Side-chain changes in a nanobody designed against a STAS domain-containing protein

The target is a STAS domain-containing protein from Propionibacteriales, possibly one domain of it: MSEQDRRLWHVTLTVAGDTVEPMLLRGALSRLREERPFIDTVEFTQNSAELQFWDEGAAMLDVASLALRLWSEHRESAGLPNWETVGLEVVEKSVRDTRGGVRSDQLTAPAPHPFHL

The starting nanobody, numbered sequentially along its chain, is: QVKLEESGGGSVQTGGSLRLTCAASGRTSSNYAMGWFRQAPGKEREFVSGIGSSGDPFGYADSVKGRFTISRDNAKNTVDLQMNSLKPEDTAIYYCAAARSAIGFSAKGGDGYWGQGTQVTVSS

Structure prediction before any mutation:
């Protein structure tokens, strides 16, 4: 018998809000990654953060709903700023690989360079 | 329901090796992300390593990187933690855990199933 189908999703979660000192934000994001070891990539500015990770699941909506709660569920434990989710992308690996991994924000005018965690 | 049973714990000297095995049983257990946490005396439980249902590791604690390797055999429904270059600081009860996806893993608990634990003791 073949194993059950498990679809692999790439998730990009974007949060933003009031300006926070970058070193304080770096500390909070480091604690978040310790609490949630699946988080792969973290980029941030003084007023925004972008988290990327892979997750397995049968349904895109299940992956999306868990991702949307990530920031708020860890706000107090990790010391995250009270920011809002302002973007979410969930794309299956096969589709993402076909697109070459290009993200829509790479097509905009020059923006401030993010910090990397 | 998923049931988890750890084995392979024991006592070794510093520099030694142990291999822990977590056997999972229950309907659809091969669809779960699985991994290991540990708890030393007087300390909080900490994440050690995790592996997705596809067999790809999703993380290692900094304190074990390069020394521990997680692997998975879905045909046997087992997850192994190969522990090399053991140190006294690795002394702990090691718990196997399973969750529906990697997002469900949390150092402070979360959704999922836990084993009873297996003792690892590393003497100097």
């Amino acid at each position: 018998m073949s194993e059950q189908d498990r679809r692999l999703w790439h998730v990009t979660l974007t949060v933003a809000g009031d300006t926070v000192e970058p070193m304080l934000l770096r500390g909070a994001l480091s604690r978040l990654r310790e609490e949630r070891p699946f988080i792969d990539t973290v980029e941030f500015t003084q007023n925004s953060a972008e988290l990327q990770f892979w997750d397995e699941g049968a349904a895109m909506l299940d992956v999306a709903s868990l991702a949307l709660r990530l920031w708020s569920e860890h706000r107090e434990s990790a010391g995250l700023p009270n920011w809002e989710t302002v973007g979410l992308e969930v794309v299956e690996k096969s589709v993402r690989d076909t697109r070459g991994g290009v993200r829509s924000d790479q097509l905009t005018a020059p923006a401030p360079h993010p910090f990397h965690l | 329901q998923v049931k988890l049973e750890e084995s392979g714990g024991g006592s070794v000297q510093t520099g030694g090796s142990l291999r822990l095995t977590c056997a999972a049983s229950g309907r659809t257990s091969s669809n779960y992300a699985m991994g290991w946490f540990r708890q030393a005396p007087g300390k909080e439980r900490e994440f050690v390593s995790g592996i997705g249902s596809s067999g790809d590791p999703f993380g290692y604690a900094d304190s074990v990187k390069g020394r521990f390797t997680i692997s998975r055999d879905n045909a046997k429904n087992t997850v192994d933690l190969q522990m090399n270059s053991l140190k006294p600081e690795d002394t702990a009860i090691y718990y196997c855990a399973a969750a529906r996806s990697a997002i469900g893993f949390s150092a402070k608990g979360g959704d999922g199933y836990w084993g009873q634990g297996t003792q690892v003791t590393v003497s100097s």

Every structure and every statement about binding that follows comes from computation, not from measurement.

The first variant combines S53A in CDR2 with S106G in CDR3, and the modelled interaction is essentially unchanged. Each mutation removes a hydroxyl group, but neither the starting design nor the variant settles reliably on the target, so there are no contacts to compare. The starting design remains the running best.

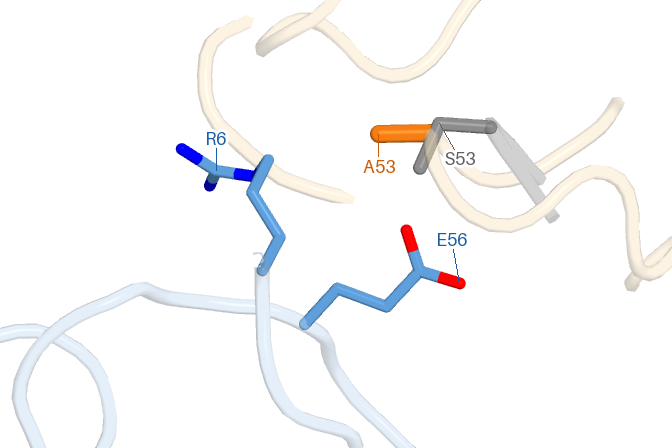
The binder's S53A near target R6 and E56, with the old side chain gray, the new one orange and target residues blue. Throughout, dashed lines are the polar contacts of just the one model drawn; the text counts only contacts that most of the models share.

With G104D and F105L, both in CDR3, the predicted effect is negative. One adds a charge in place of a flexible glycine and the other removes an aromatic ring. The binder's placement stays uncertain, leaving the decline unexplained.

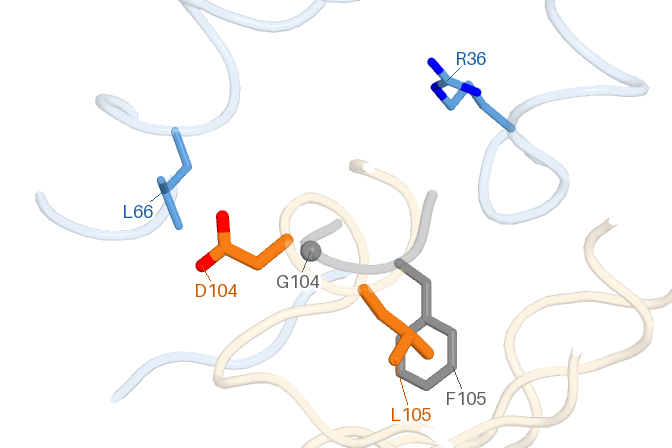
The binder's G104D and F105L with target R36 and L66.

Pairing S53M with S54T makes little difference to the predicted binding. The extra bulk in CDR2 does not produce a dependable binding mode, and the pair is dropped.

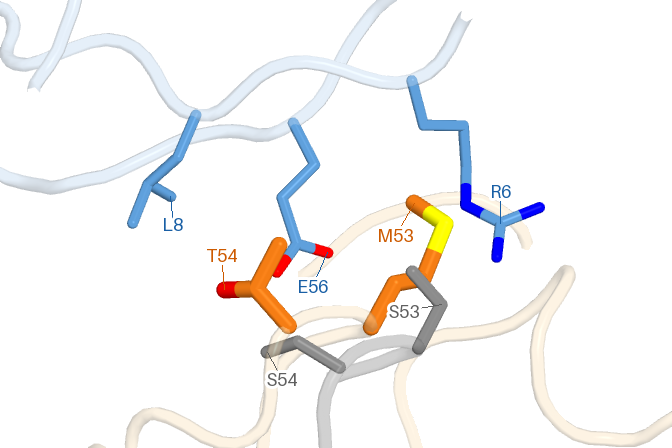
The binder's S53M and S54T with target R6, L8 and E56.

S54T together with F58Y is likewise neutral in the model. These conservative CDR2 mutations add a methyl and a hydroxyl group, and the nanobody still has no well-defined position.

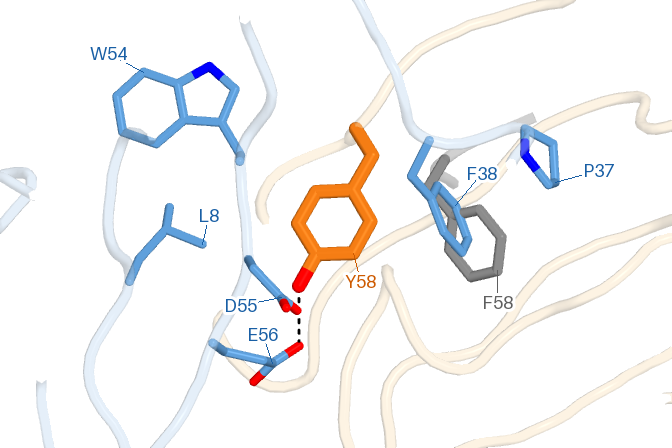
The binder's F58Y with target L8, P37, F38, W54, D55 and E56.

When S54Y in CDR2 is combined with S101D in CDR3, the modelled interaction gets weaker. No trustworthy interface forms that could show whether the ring or the new charge is responsible.

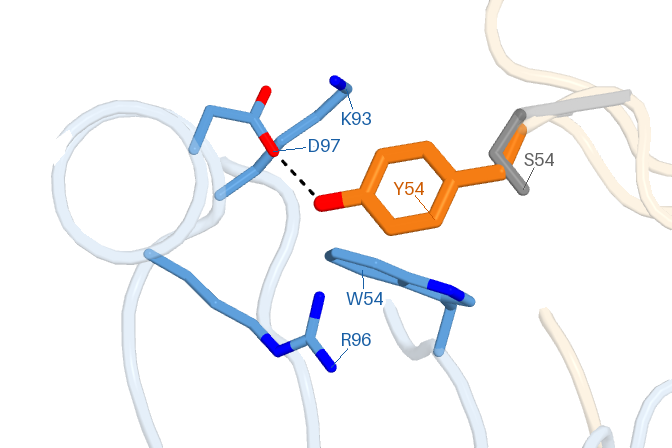
The binder's S54Y with target W54, K93, R96 and D97, the old binder laid onto the new pose.

S54D with S101D also has a negative predicted effect. S101D is common to this variant and the previous one, which casts suspicion on an acid there, although it is never tested alone. Placement is still unresolved, and the starting design stays the running best.

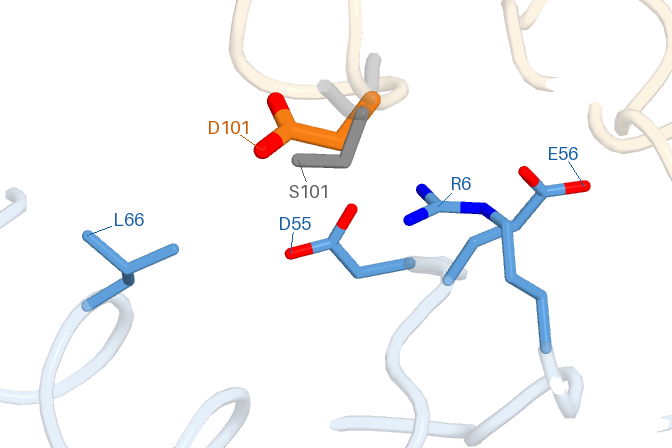
The binder's S101D with target R6, D55, E56 and L66.

The next variant carries S54Y and S106F, and the modelled interaction gets stronger. A defined binding mode appears, in which the binder's Y54 rests against target R6 and L8 while its F106 lies on the target loop of R36, P37 and F38. Aromatic rings can cover nonpolar side chains and the aliphatic stems of arginines, so these may give CDR2 and CDR3 an anchor each. Both mutations are carried into the new running best.

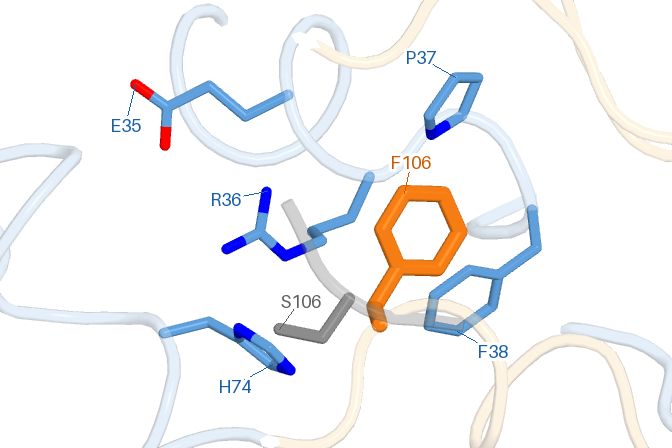
The binder's S106F with target E35, R36, P37, F38 and H74, the old binder laid onto the new pose.

For Y54R with F106M, the predicted effect is strongly negative. With both rings gone, the nanobody again lacks a reliable position. Arginine may be unwelcome beside target R6, and flexible methionine may be a poor substitute for a flat ring, but the two effects cannot be separated.

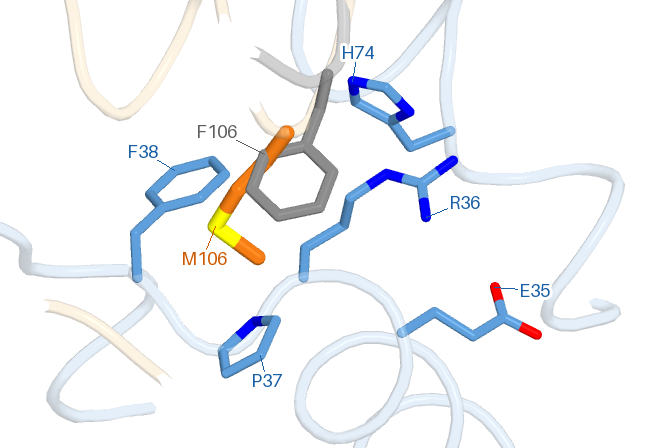
The binder's F106M with target E35, R36, P37, F38 and H74, the variant laid onto the earlier design's pose.

A102I and A107L, both in CDR3, make the modelled interaction much stronger. The binder's A102 offered only a backbone hydrogen bond to target D55; I102 keeps it and adds side-chain contact with target F38, D55 and E56. Where A107 only grazed target L66 and E73, L107 sits against L66, R69 and E73 on the helix. The binder's backbone also gains hydrogen bonds, from F106 to target H74 and from K108 to target R69 and E73, while its S101 gives up a hydrogen bond to D55 and contact with E56. The larger nonpolar side chains probably fill space that alanine left empty and help seat the loop. This variant becomes the running best.

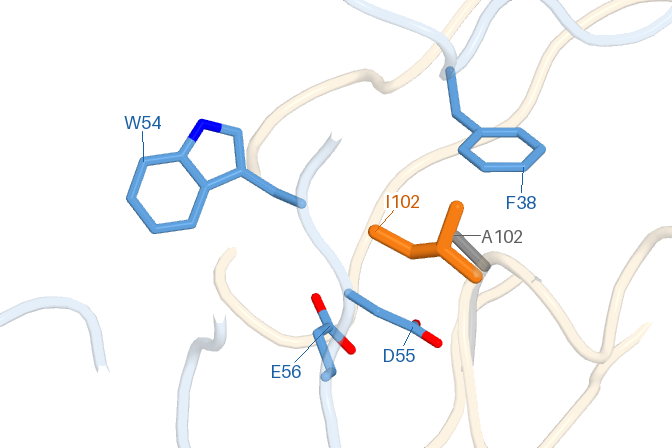
The binder's A102I with target F38, W54, D55 and E56.

Adding S29F in CDR1 and I103L in CDR3 has a positive predicted effect. Binder position 29 makes no lasting contact with the target before or after. L103 has the same partners as isoleucine did, target F38, F53, D55, L66 and A67, and retains the backbone hydrogen bond to D55. The binder's F58, I102 and F106 actually lose touch with target F38, E56 and P37, respectively. Leucine may fit this largely hydrophobic site better, but the contacts do not explain the gain. Both mutations join the running best.

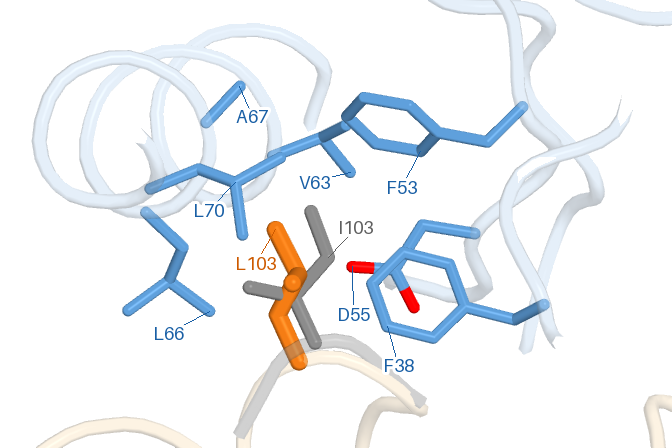
The binder's I103L with target F38, F53, D55, V63, L66, A67 and L70.

Under Y54L and F106Y the modelled interaction weakens. The binder's Y54 had touched target Q4 and L8 and hydrogen bonded to the backbone of R6, whereas L54 reaches only L8. Y106 stays against target R36 and F38 and shows a backbone hydrogen bond to H74. The visible loss is thus in CDR2, though a cost from the added hydroxyl in CDR3 cannot be excluded.

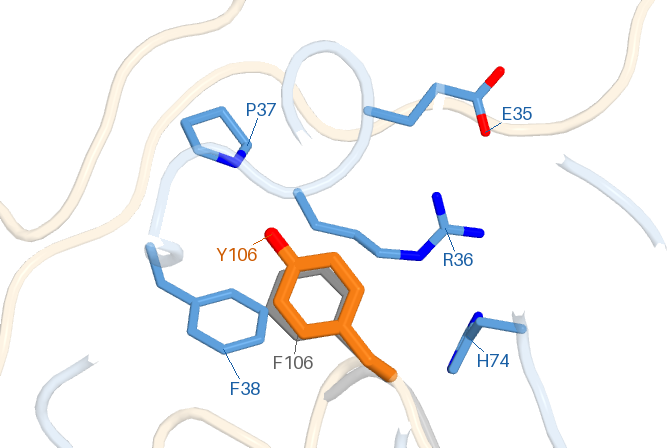
The binder's F106Y with target E35, R36, P37, F38 and H74.

G52V with Y54G leaves the predicted binding about where it was. The binder's G54 gives up the tyrosine's contacts and merely brushes target E56. However, V52 leans on target L8 and E56, where glycine had only skimmed E56, and the binder's F58 regains target F38. Valine may compensate by covering L8 from a neighbouring position, which suggests that tyrosine is not the only way to occupy this patch. The running best is unchanged.

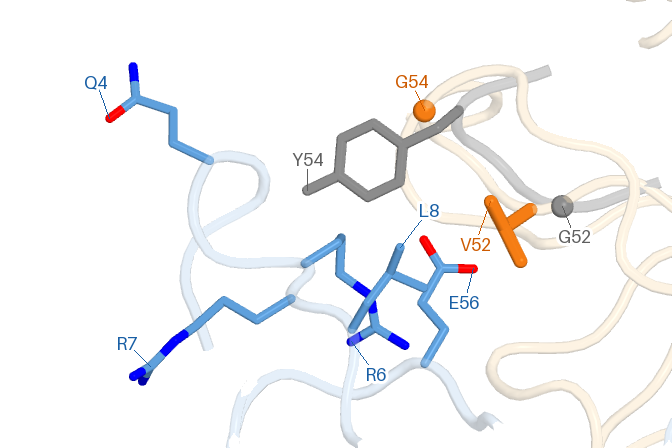
The binder's G52V and Y54G with target Q4, R6, R7, L8 and E56.

The predicted effect of I102L with K108P is sharply negative. The binder's L102 stays on target D55 but misses F38, and neighbouring L103 loses both its contact and its backbone hydrogen bond with D55. P108 keeps the backbone bond to target R69 and touches E73, but no longer hydrogen bonds to it, consistent with proline having no amide hydrogen. Either altered branching or a stiffer backbone could have unseated CDR3.

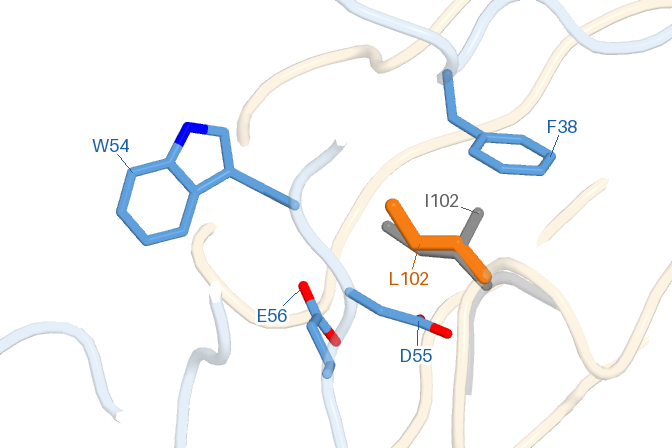
The binder's I102L with target F38, W54, D55 and E56.

Y54F with F106E gives a much weaker modelled interaction. The binder's F54 lies against target R6, R7, L8 and E56, but without the hydroxyl it cannot bond to the R6 backbone. E106 remains beside target R36 and F38, with a salt bridge to R36 and a backbone bond to H74, and the binder's F58 picks up target F38. The salt bridge does not rescue the pair, perhaps because a carboxylate is costly to bury beside F38, although the lost hydroxyl may also matter.

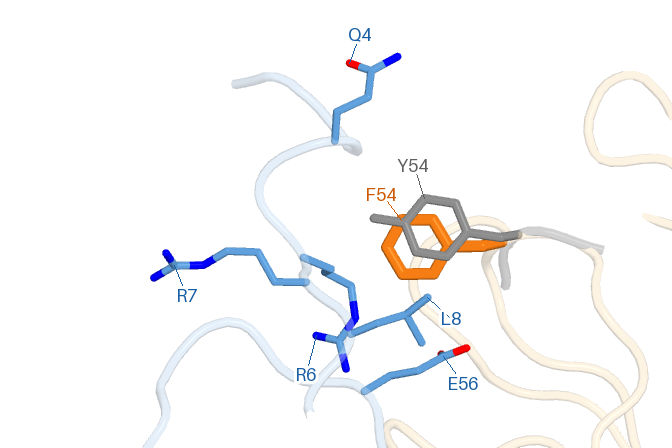
The binder's Y54F with target Q4, R6, R7, L8 and E56.

With T28R in CDR1 and L107I in CDR3, the modelled interaction strengthens. The binder's T28 had no persistent partner, and R28 makes only glancing contact with target D5. I107 keeps leucine's contacts with target L66, R69 and E73 and adds L70, while the binder's K108 now also rests on E73. A closer fit to the helix is a plausible cause, though attraction between R28 and the acidic N-terminal region of the target may contribute. The pair is carried forward as the running best.

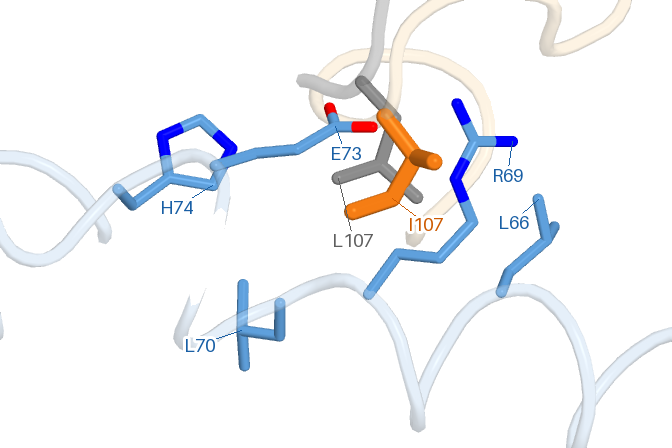
The binder's L107I with target L66, R69, L70, E73 and H74.

R100G and F106L together have a large negative predicted effect. The binder's G100 preserves the backbone hydrogen bond to target R6 and removes a nearby like charge, while L106 retains the phenylalanine's partners, target R36, F38 and H74. The binder's N31 loses its packing against target R6 and K108 its packing against E73, while I102 gains E56. These shifts explain little of so large a drop; glycine may loosen the loop, or leucine may cover less surface than the ring.

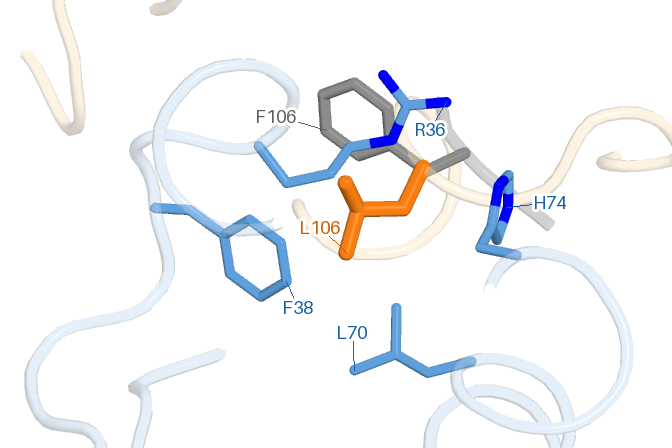
The binder's F106L with target R36, F38, L70 and H74.

Restoring two starting residues, through Y54S and I102A, makes the modelled interaction far weaker. The binder's S54 scarcely reaches target E56 and loses the tyrosine's hold on Q4, R6 and L8. A102 keeps its backbone bond to target D55 but no longer presses against it or F38, and a renewed hydrogen bond from the binder's S101 to D55 does not make up the difference. Shrinking both side chains, with nothing added nearby, probably leaves too little surface buried.

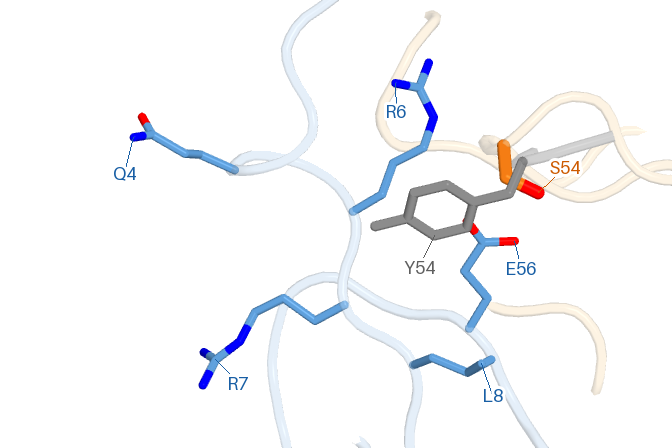
The binder's Y54S with target Q4, R6, R7, L8 and E56.

For F106P with K108N, the predicted effect is again heavily negative. Neither new residue keeps a stable contact, so the binder's hold on target R36 and F38 goes, along with the backbone bonds to R69, E73 and H74. The unmutated I107 also leaves target L66, R69 and L70, while I102 gains E56. This stretch of CDR3 appears to peel off the helix, possibly because proline reshapes the loop.

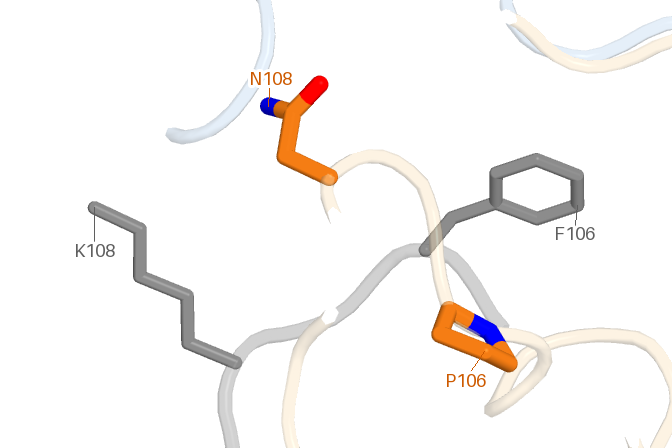
The binder's F106P and K108N, the old binder laid onto the new pose, with no target residue close enough to be drawn.

The best design overall carries T28R, S29F, S54Y, A102I, I103L, S106F and L107I, and has a confidently modelled interface that is predicted to be far stronger than that of the start: QVKLEESGGGSVQTGGSLRLTCAASGRRFSNYAMGWFRQAPGKEREFVSGIGSYGDPFGYADSVKGRFTISRDNAKNTVDLQMNSLKPEDTAIYYCAAARSILGFFIKGGDGYWGQGTQVTVSS

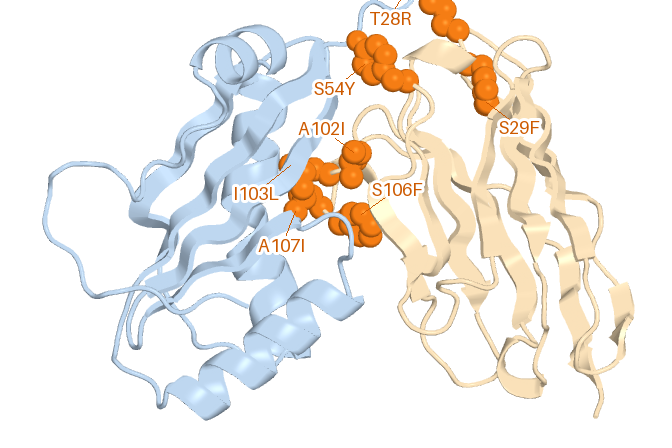
The whole final complex, with the target pale blue, the binder pale orange and side chains that differ from the start as orange spheres.

For this target, the predictions favor a CDR3 that lays hydrophobic side chains across a strand, a loop and a helix. Binder position 102 suits isoleucine against target F38 and D55, 103 suits leucine among target F38, F53, L66 and A67, 106 suits phenylalanine on target R36 and F38, and 107 suits isoleucine along target L66, R69, L70 and E73. The polar contacts here come from the binder's backbone, with 102 and 103 bonding to target D55, 106 to H74, and 108 to R69 and E73.

At the target's N-terminal segment, the predictions favor tyrosine at binder position 54, covering L8 and bonding to the R6 backbone, although valine at 52 with glycine at 54 does about as well. The binder's N31 and R100 also hold target R6 through backbone bonds, its S53 hydrogen bonds to target Q4 and E56, and its framework F47 touches target P37.

The predictions disfavor variants that shrink 54 and 102 together, replace F106 in the established interface, put proline at 106 or 108, glycine at 100, or aspartate at 101. Because all mutations come in pairs, these preferences describe combinations more securely than single residues.